The target is a protein of the Dopa 4,5-dioxygenase family.

Target sequence: MTKPGFIQHPWTHQRGDSMSAACVIEHIENEAMRGCGLYYEIYHHRVICRLLQLLQTLNGTDRITLTEEANRRGFTLDETSIKESRQCYSNIIREIRESQY

Starting antibody Fv, with its heavy chain (HC) and light chain (LC) each numbered sequentially: VH: QVQLVQSGAEVKKPGASVKVSCKASGFTSYRDLVHWVRQAPGQRLEWMGWISLYLGATIYDAKFQGRVTITRDTSASTAYMELSSLRSEDTAVYYCARDFFGDPAFDVWGQGTLVTVSS VL: DIVMTQSPDSLAVSLGERATINCKSSQSLFSSYKQKNRLAWYQQKPGQPPKLLIYWASTRESGVPDRFSGSGSGTDFTLTISSLQAEDVAVYYCKQQYGLPTFGGGTKVEIK

Predicted structure:
Amino acid sequence: MTKPGFIQHPWTHQRGDSMSAACVIEHIENEAMRGCGLYYEIYHHRVICRLLQLLQTLNGTDRITLTEEANRRGFTLDETSIKESRQCYSNIIREIRESQY
Amino acid sequence: QVQLVQSGAEVKKPGASVKVSCKASGFTSYRDLVHWVRQAPGQRLEWMGWISLYLGATIYDAKFQGRVTITRDTSASTAYMELSSLRSEDTAVYYCARDFFGDPAFDVWGQGTLVTVSS
Amino acid sequence: DIVMTQSPDSLAVSLGERATINCKSSQSLFSSYKQKNRLAWYQQKPGQPPKLLIYWASTRESGVPDRFSGSGSGTDFTLTISSLQAEDVAVYYCKQQYGLPTFGGGTKVEIK
Repeated sequence: MTKPGFIQHPWTHQRGDSMSAACVIEHIENEAMRGCGLYYEIYHHRVICRLLQLLQTLNGTDRITLTEEANRRGFTLDETSIKESRQCYSNIIREIRESQY
Repeated sequence: QVQLVQSGAEVKKPGASVKVSCKASGFTSYRDLVHWVRQAPGQRLEWMGWISLYLGATIYDAKFQGRVTITRDTSASTAYMELSSLRSEDTAVYYCARDFFGDPAFDVWGQGTLVTVSS
Repeated sequence: DIVMTQSPDSLAVSLGERATINCKSSQSLFSSYKQKNRLAWYQQKPGQPPKLLIYWASTRESGVPDRFSGSGSGTDFTLTISSLQAEDVAVYYCKQQYGLPTFGGGTKVEIK
């Protein structure tokens, strides 16, 4: 039985390992923040994308747990929010590419 | 109120290392960043790198890659900047500064730490 | 790196007169998404850390007197002190954050 706020450990592939959803998201946030060039929109969208990939590998209970924690942290995973995040990201990436040359 | 308080002045010999601390208080977001910026006498401000105090992500300017290490102690709300293989041209005042992340501004600065490198 | 060039290097202005400081970037700092420029202005007095005056090129930081204003877009930016006061004697720096942060060389403002 998984503790409240814990999901199956997403990166060890070991049976019975669990990790808090908060820790899982913070790990993802750290990686996204290192790659964002100080652009919040890049960081935010990269977190969204990584969470979506992870959700595809989780069971239904763990999906709910992770989604609830993501929402508490401002990462809303409904279809409208994902589209808005993608649009912001695309705008910023285009802007950066155009400024380079 | 957001405050950054740095460790005291240091005198070092060439080839040594220095580690400057920056204690943060009053941060309102776990996403706030701490930047390190130095200023040699009579020179412009020079950015060195940043760290996310809570999340631990860090980036360095290429000029300092390999000599600078920026770390943090989350429980003490403190960032550290360590510069190794010191040379006389590293003599400068070293600042930490808060970036709220999202606005392109360093809105709170530490008081500065003078590091003097002399034979 | 984005190079920031300030002019003049120094400026002497009579009390109560206008001081104008220019900053030029080697590439545009304009964010079409934000509809704003990723540029900030700082004041530094001797023996003190820099103090934020203006960010997003024209937004005044809280507590900064309204005699300070920022303008410009793209590659050309201006800090204006509409009526110079004695306490405004300082070095002023622009900084971009479109890429990794870089600072201008500074403009020293003195009383004529």

All structures and effects on binding here were computed, not measured in an experiment.

## Round 1: LC Y33L

LC Y33, in CDR-L1, rested against the target's E41, C88, N91 and I92. With leucine there, predicted binding deteriorated sharply relative to the starting design, our first template.

The variant had no reliable docked position. Leucine is hydrophobic, but it probably could not span this patch as a broad aromatic ring did.

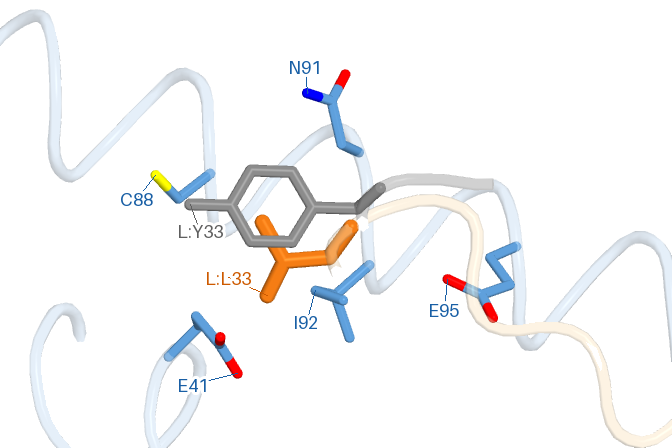
LC Y33L overlaid on the template's pose near target E41, C88, N91 and I92, with the old side chain gray, the new one orange and target residues blue. Each close-up shows one of several predicted models, with close polar atoms joined by dashes; the description keeps to bonds found in a majority of the models.

## Round 2: LC R38Y

LC R38, also in CDR-L1, lay against Y39 in a target loop. Tyrosine was evaluated in its place, and the computed verdict was strongly unfavorable.

No convincing complex emerged. Arginine can lay its flat, charged tip against an aromatic ring, an arrangement that a stiffer, neutral tyrosine may have been unable to copy.

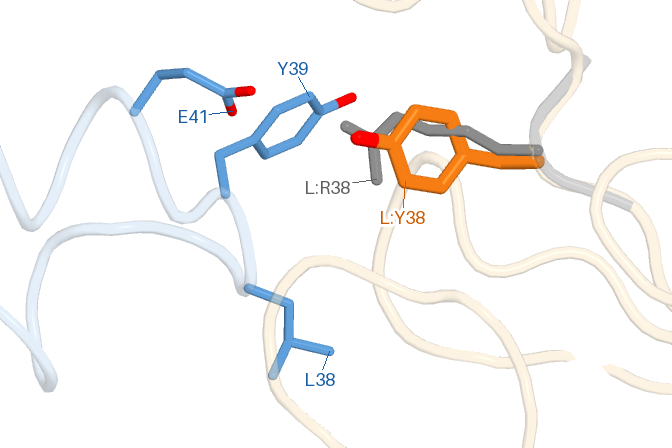
LC R38Y overlaid on the template's pose, beside target L38, Y39 and E41.

## Round 3: HC F101H

HC F101, in CDR-H3, nestled among the target's M33, C36, L38, Y39, Y40 and Y43. The change to histidine left the binder's predicted hold much looser.

Its placement became uncertain. Histidine's ring is smaller and more polar, likely a poor match for a pocket lined with aromatic and other hydrophobic side chains.

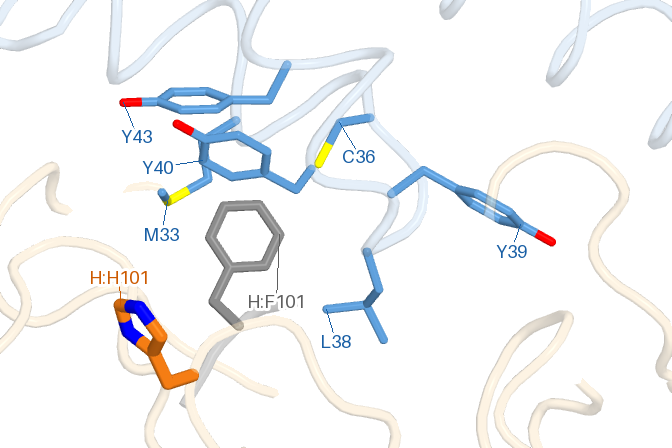
HC F101H overlaid on the template's pose, among target M33, C36, L38, Y39, Y40 and Y43.

## Round 4: LC Q27Y

LC Q27, in CDR-L1, made a hydrogen bond to the target's S99. What tyrosine did here was greatly reduce expected binding.

The complex could not be modelled with confidence. The ring may have been awkward to accommodate, though the loss of one hydrogen bond hardly explains so large a drop.

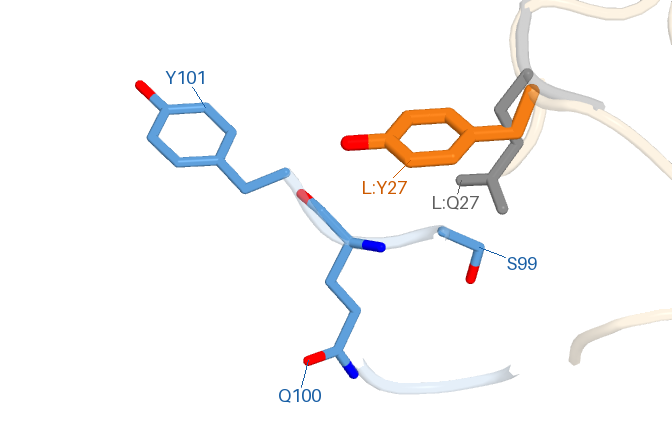
LC Q27Y overlaid on the template's pose, near target S99, Q100 and Y101.

## Round 5: HC R31F

HC R31, in CDR-H1, formed a salt bridge with target E29, leaned on and hydrogen-bonded to Y43, and bonded to the backbone of R73. With phenylalanine, modelled binding fell far below the template's.

No dependable pose remained. Phenylalanine offers bulk but neither charge nor hydrogen-bond donors, so it presumably left those polar partners unsatisfied.

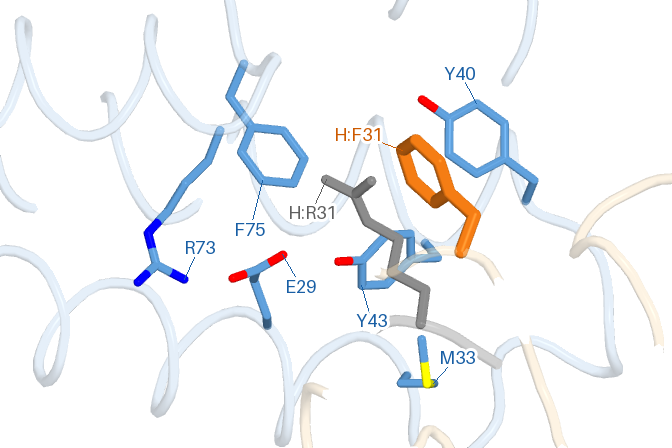
HC R31F with target E29, Y40, Y43 and R73.

## Round 6: LC S32Y

LC S32, in CDR-L1, only grazed the target's E95. The prediction for tyrosine at this position was unfavorable.

The new residue lay against E95 and made a backbone hydrogen bond to it, but HC Y54 lost both its hydrogen bond and its packing with target E26. The larger side chain may have shifted the binder, gaining contact on one side at the other's expense.

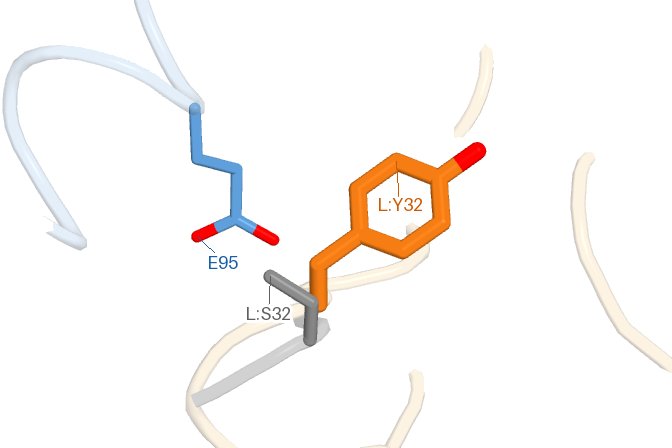
LC S32Y beside target E95.

## Round 7: LC Y98K

LC Y98, in CDR-L3, touched target S99 and hydrogen-bonded through its backbone to Y39. Swapping in lysine tightened the predicted hold, and this variant became the template.

The backbone bond survived, and LC K98 now hydrogen-bonded to S99. Nearby, LC R38 gained a salt bridge with target E95. A flexible, positive side chain plausibly suited the surroundings of that glutamate better than a ring did.

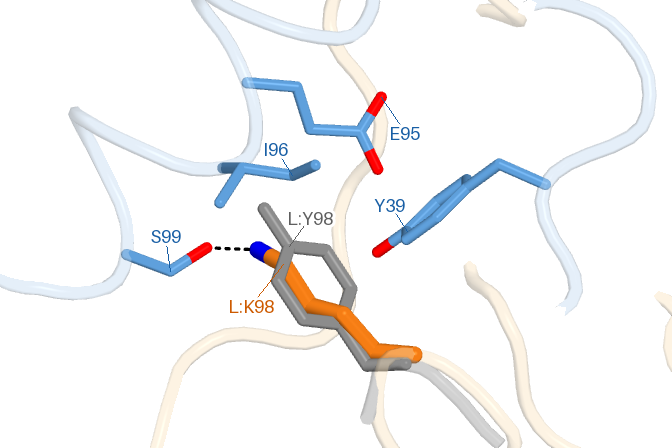
LC Y98K with target Y39, E95, I96 and S99.

## Round 8: HC G56L

HC G56, in CDR-H2, just brushed the target's N30. Putting leucine here cut expected binding severely.

The variant found no well-defined place on the target. Glycine fits tight spaces and allows backbone angles that other residues resist, and either property could have mattered in this loop.

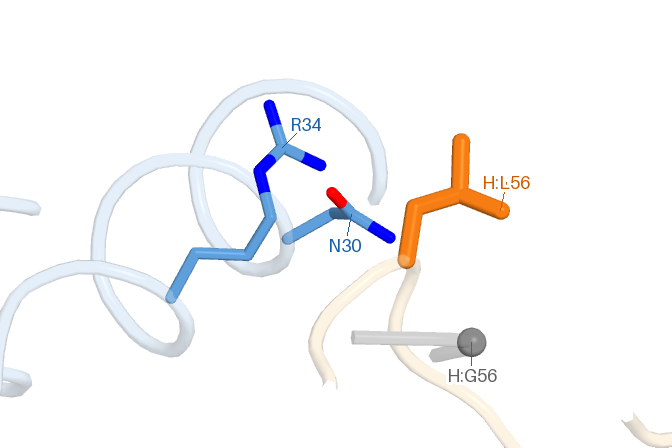
HC G56L overlaid on the template's pose, near target N30 and R34.

## Round 9: HC L33V

HC L33, in CDR-H1, pressed against the target's M33. When it was shortened to valine, predicted binding declined.

Valine made only glancing contact with target M33 and L38, although HC S52 now packed against M33. Leucine's extra carbon probably supplied the reach for a snug hydrophobic fit.

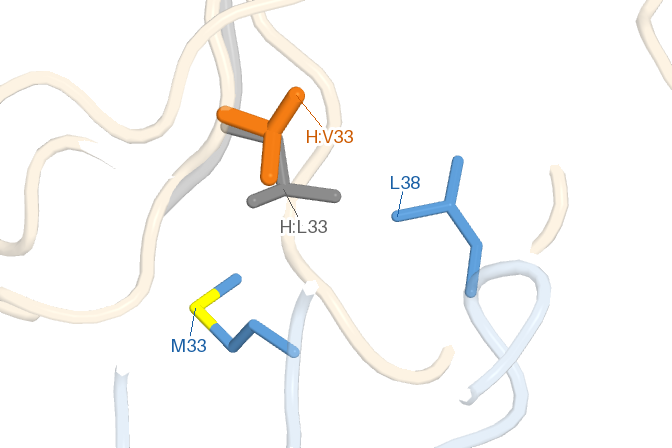
HC L33V beside target M33 and L38.

## Round 10: LC S31V

LC S31, in CDR-L1, hydrogen-bonded to target E95. Valine was evaluated here, and the computed result was favorable. The edit joined LC Y98K in the template.

Valine itself scarcely met the target's Y39 and E95, but its neighbors changed partners. LC S32 gained backbone and side-chain hydrogen bonds to E95, and LC Y33 gained one to E41. Meanwhile, LC Y33 lost contact with N91, and the salt bridges from LC K34 to E41 and LC R38 to E95 disappeared. The benefit likely came from the loop settling differently, more than from valine's own contacts.

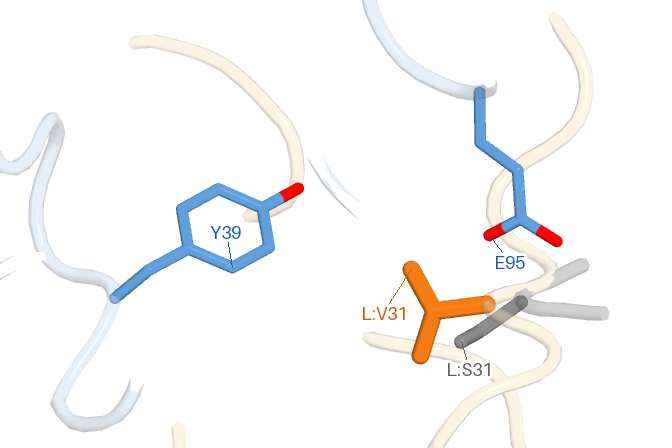
LC S31V near target Y39 and E95.

## Round 11: LC Y33D

LC Y33 now lay against target Y39, E41, C88 and I92, with a hydrogen bond to E41. Changing it to aspartate loosened the modelled grip drastically.

No trustworthy pose was found. Aspartate would put a negative charge near E41, but neutral leucine had also fared badly, so the missing tyrosine ring and hydroxyl seem the common cause.

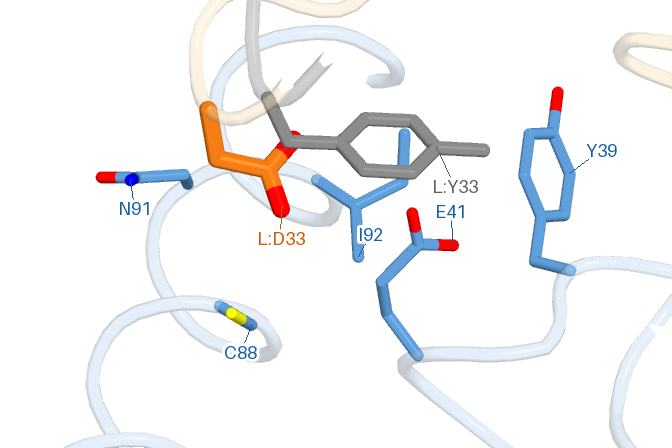
LC Y33D with target Y39, E41, C88 and I92.

## Round 12: HC L55V

HC L55, in CDR-H2, covered E26, E29 and M33 on a target helix and made a backbone hydrogen bond to N30. Valine greatly reduced predicted binding.

The docking was no longer convincing. Valine is shorter and branches next to the backbone, so it may have both fallen short of the helix and strained the loop.

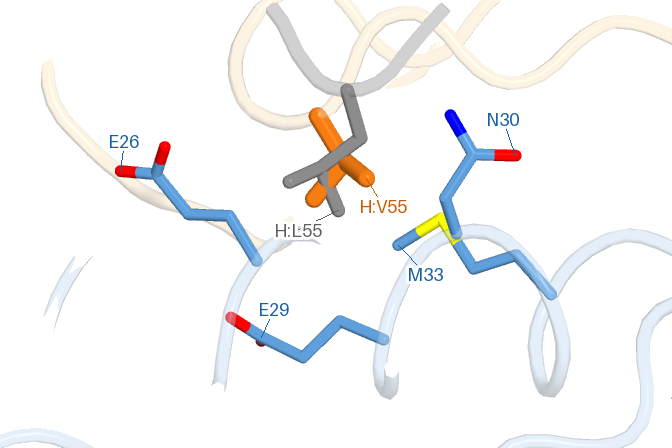
HC L55V with target E26, E29, N30 and M33.

## Round 13: HC Y30M

HC Y30, in CDR-H1, rested on target E29 and hydrogen-bonded to it. With methionine, expected binding deteriorated steeply against the template.

The new side chain merely skimmed the target's E29, Y43 and R73. Lacking a flat ring and a hydroxyl, it apparently could replace neither the packing nor the bond.

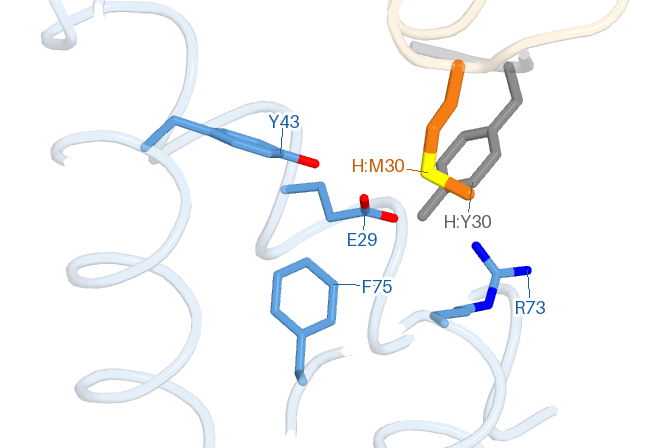
HC Y30M near target E29, Y43 and R73.

## Round 14: HC S52G

HC S52, in CDR-H2, made only faint contact with target M33 in the template. The computed call on glycine was unfavorable.

Glycine kept no consistent contact with the target, and HC A57 stopped packing against target N30. Serine may have helped hold the loop in shape despite contributing little directly.

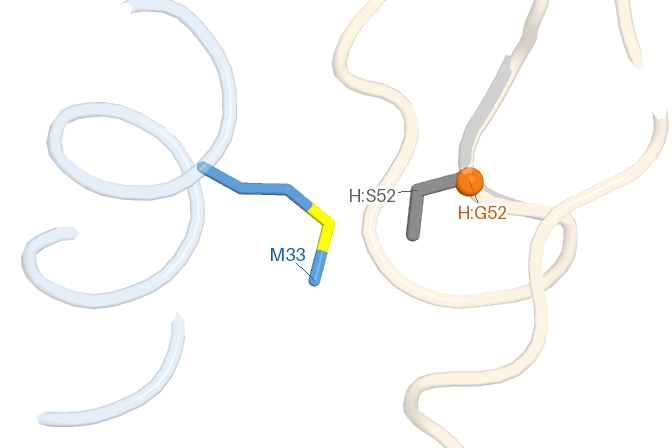
HC S52G beside target M33.

## Round 15: HC R31N

HC R31 still linked the target's E29, Y43 and R73. Replacing it with asparagine made the predicted hold far looser.

The binding arrangement was left unresolved. Asparagine can donate hydrogen bonds, but it is short and neutral. Together with phenylalanine's result, this suggests that the site needed arginine's combination of reach, charge and donors.

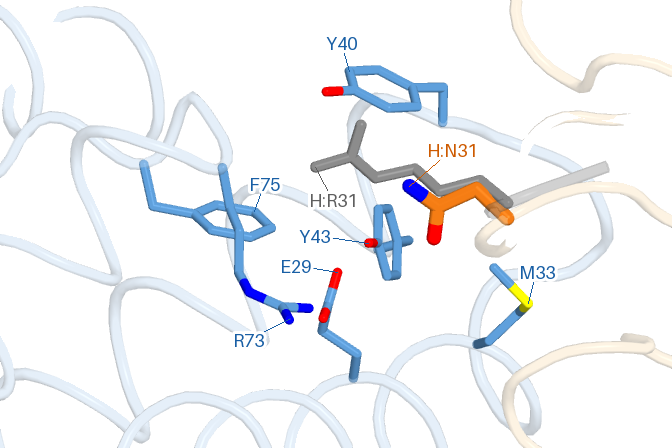
HC R31N overlaid on the template's pose, near target E29, Y40, Y43 and R73.

## Round 16: LC R38V

By now LC R38 hydrogen-bonded to the backbone of target L38 as well as lying against Y39. Valine took a heavy toll on modelled binding.

The variant could not be placed reliably. Since both a large ring and a small hydrophobic group had fared poorly here, arginine's long side chain and charged, hydrogen-bonding tip were probably what counted.

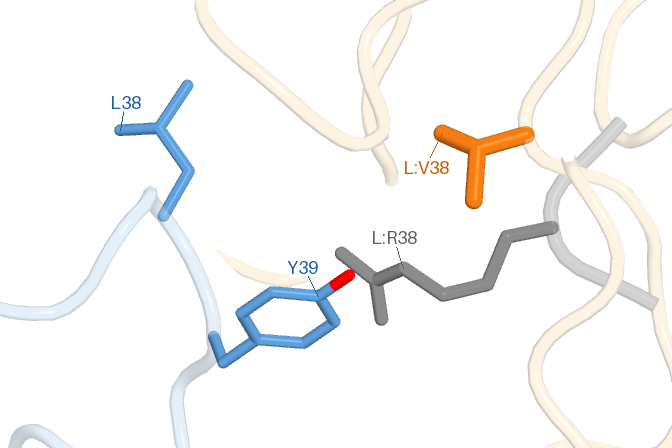
LC R38V beside target L38 and Y39.

## Round 17: HC G56M

HC G56 remained in slight contact with target N30. With methionine in its place, predicted binding dropped far below the template's.

As with leucine, there was no credible pose. An unbranched, flexible side chain did not help, consistent with a position that has little room or needs glycine's backbone freedom.

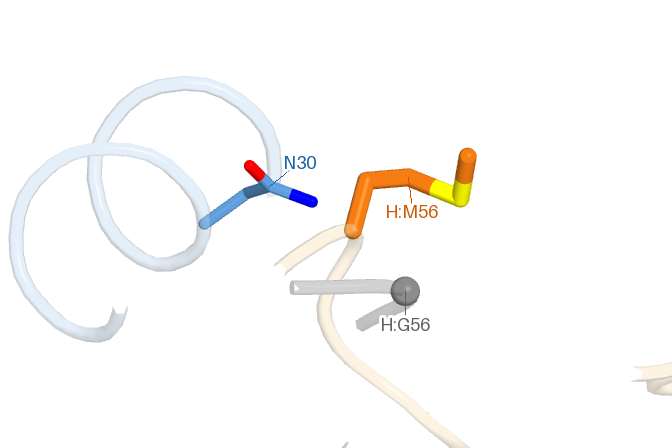
HC G56M overlaid on the template's pose, beside target N30.

## Round 18: HC Y30R

HC Y30 still packed against and hydrogen-bonded to target E29. Arginine was evaluated in its place, and the prediction was strongly unfavorable.

Although it might have paired with E29, it settled against the target's R73, bringing two positive charges together. HC R31 lost its salt bridge to E29 and its contacts with Y43. New packing of HC R31 on target Y40 and HC S52 on M33 did not compensate. Repulsion and a displaced neighbor likely added to the cost of losing tyrosine, which methionine had already exposed.

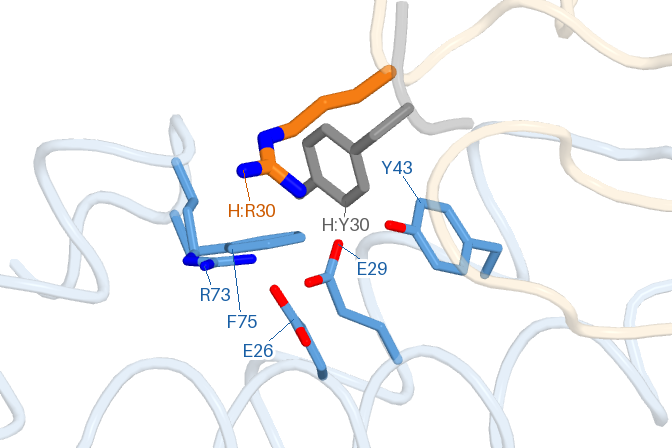
HC Y30R with target E29, Y43 and R73.

## The final design

The best design was the template from round 10, carrying LC S31V/Y98K. Its predicted binding was far better than the starting design's, and its interface was modelled with confidence.

Final sequence: VH: QVQLVQSGAEVKKPGASVKVSCKASGFTSYRDLVHWVRQAPGQRLEWMGWISLYLGATIYDAKFQGRVTITRDTSASTAYMELSSLRSEDTAVYYCARDFFGDPAFDVWGQGTLVTVSS VL: DIVMTQSPDSLAVSLGERATINCKSSQSLFVSYKQKNRLAWYQQKPGQPPKLLIYWASTRESGVPDRFSGSGSGTDFTLTISSLQAEDVAVYYCKQQKGLPTFGGGTKVEIK

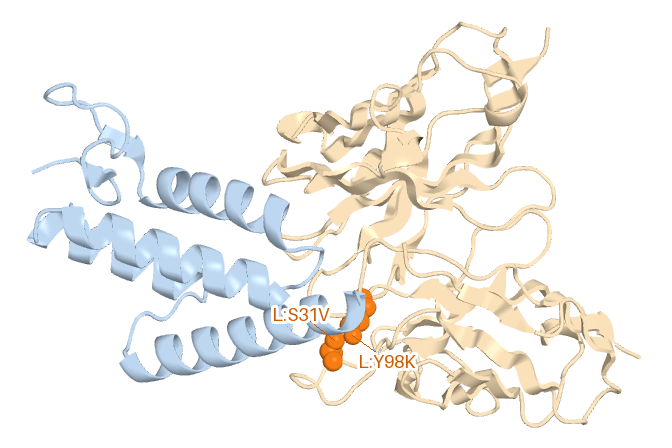
The final complex, with the target pale blue, the binder pale orange and the side chains of LC S31V/Y98K as orange spheres.

## What this target wants

The predictions favored hydrophobic packing around target M33 and the L38–Y39 loop, with phenylalanine at HC 101 and full-length leucines at HC 33 and 55. HC H35, HC W50, LC Q97 and LC P101 also packed there, but were never varied.

Around that core, they favored side chains that both pack and hydrogen-bond: HC Y30 and HC R31 at target E29, LC Y33 at E41, and LC R38 at the L38–Y39 loop. Both predicted gains came in the light chain near target E95. Lysine was preferred at LC 98, and valine at LC 31, which left LC S32 bonding to E95.

The models argued against shortening the leucines, making HC 101 polar, or placing a positive charge at HC 30 near target R73. They also disfavored tyrosine at LC 27 or 32, bulk at HC G56, and trimming HC S52. Even residues that hardly touched the target could be costly to change.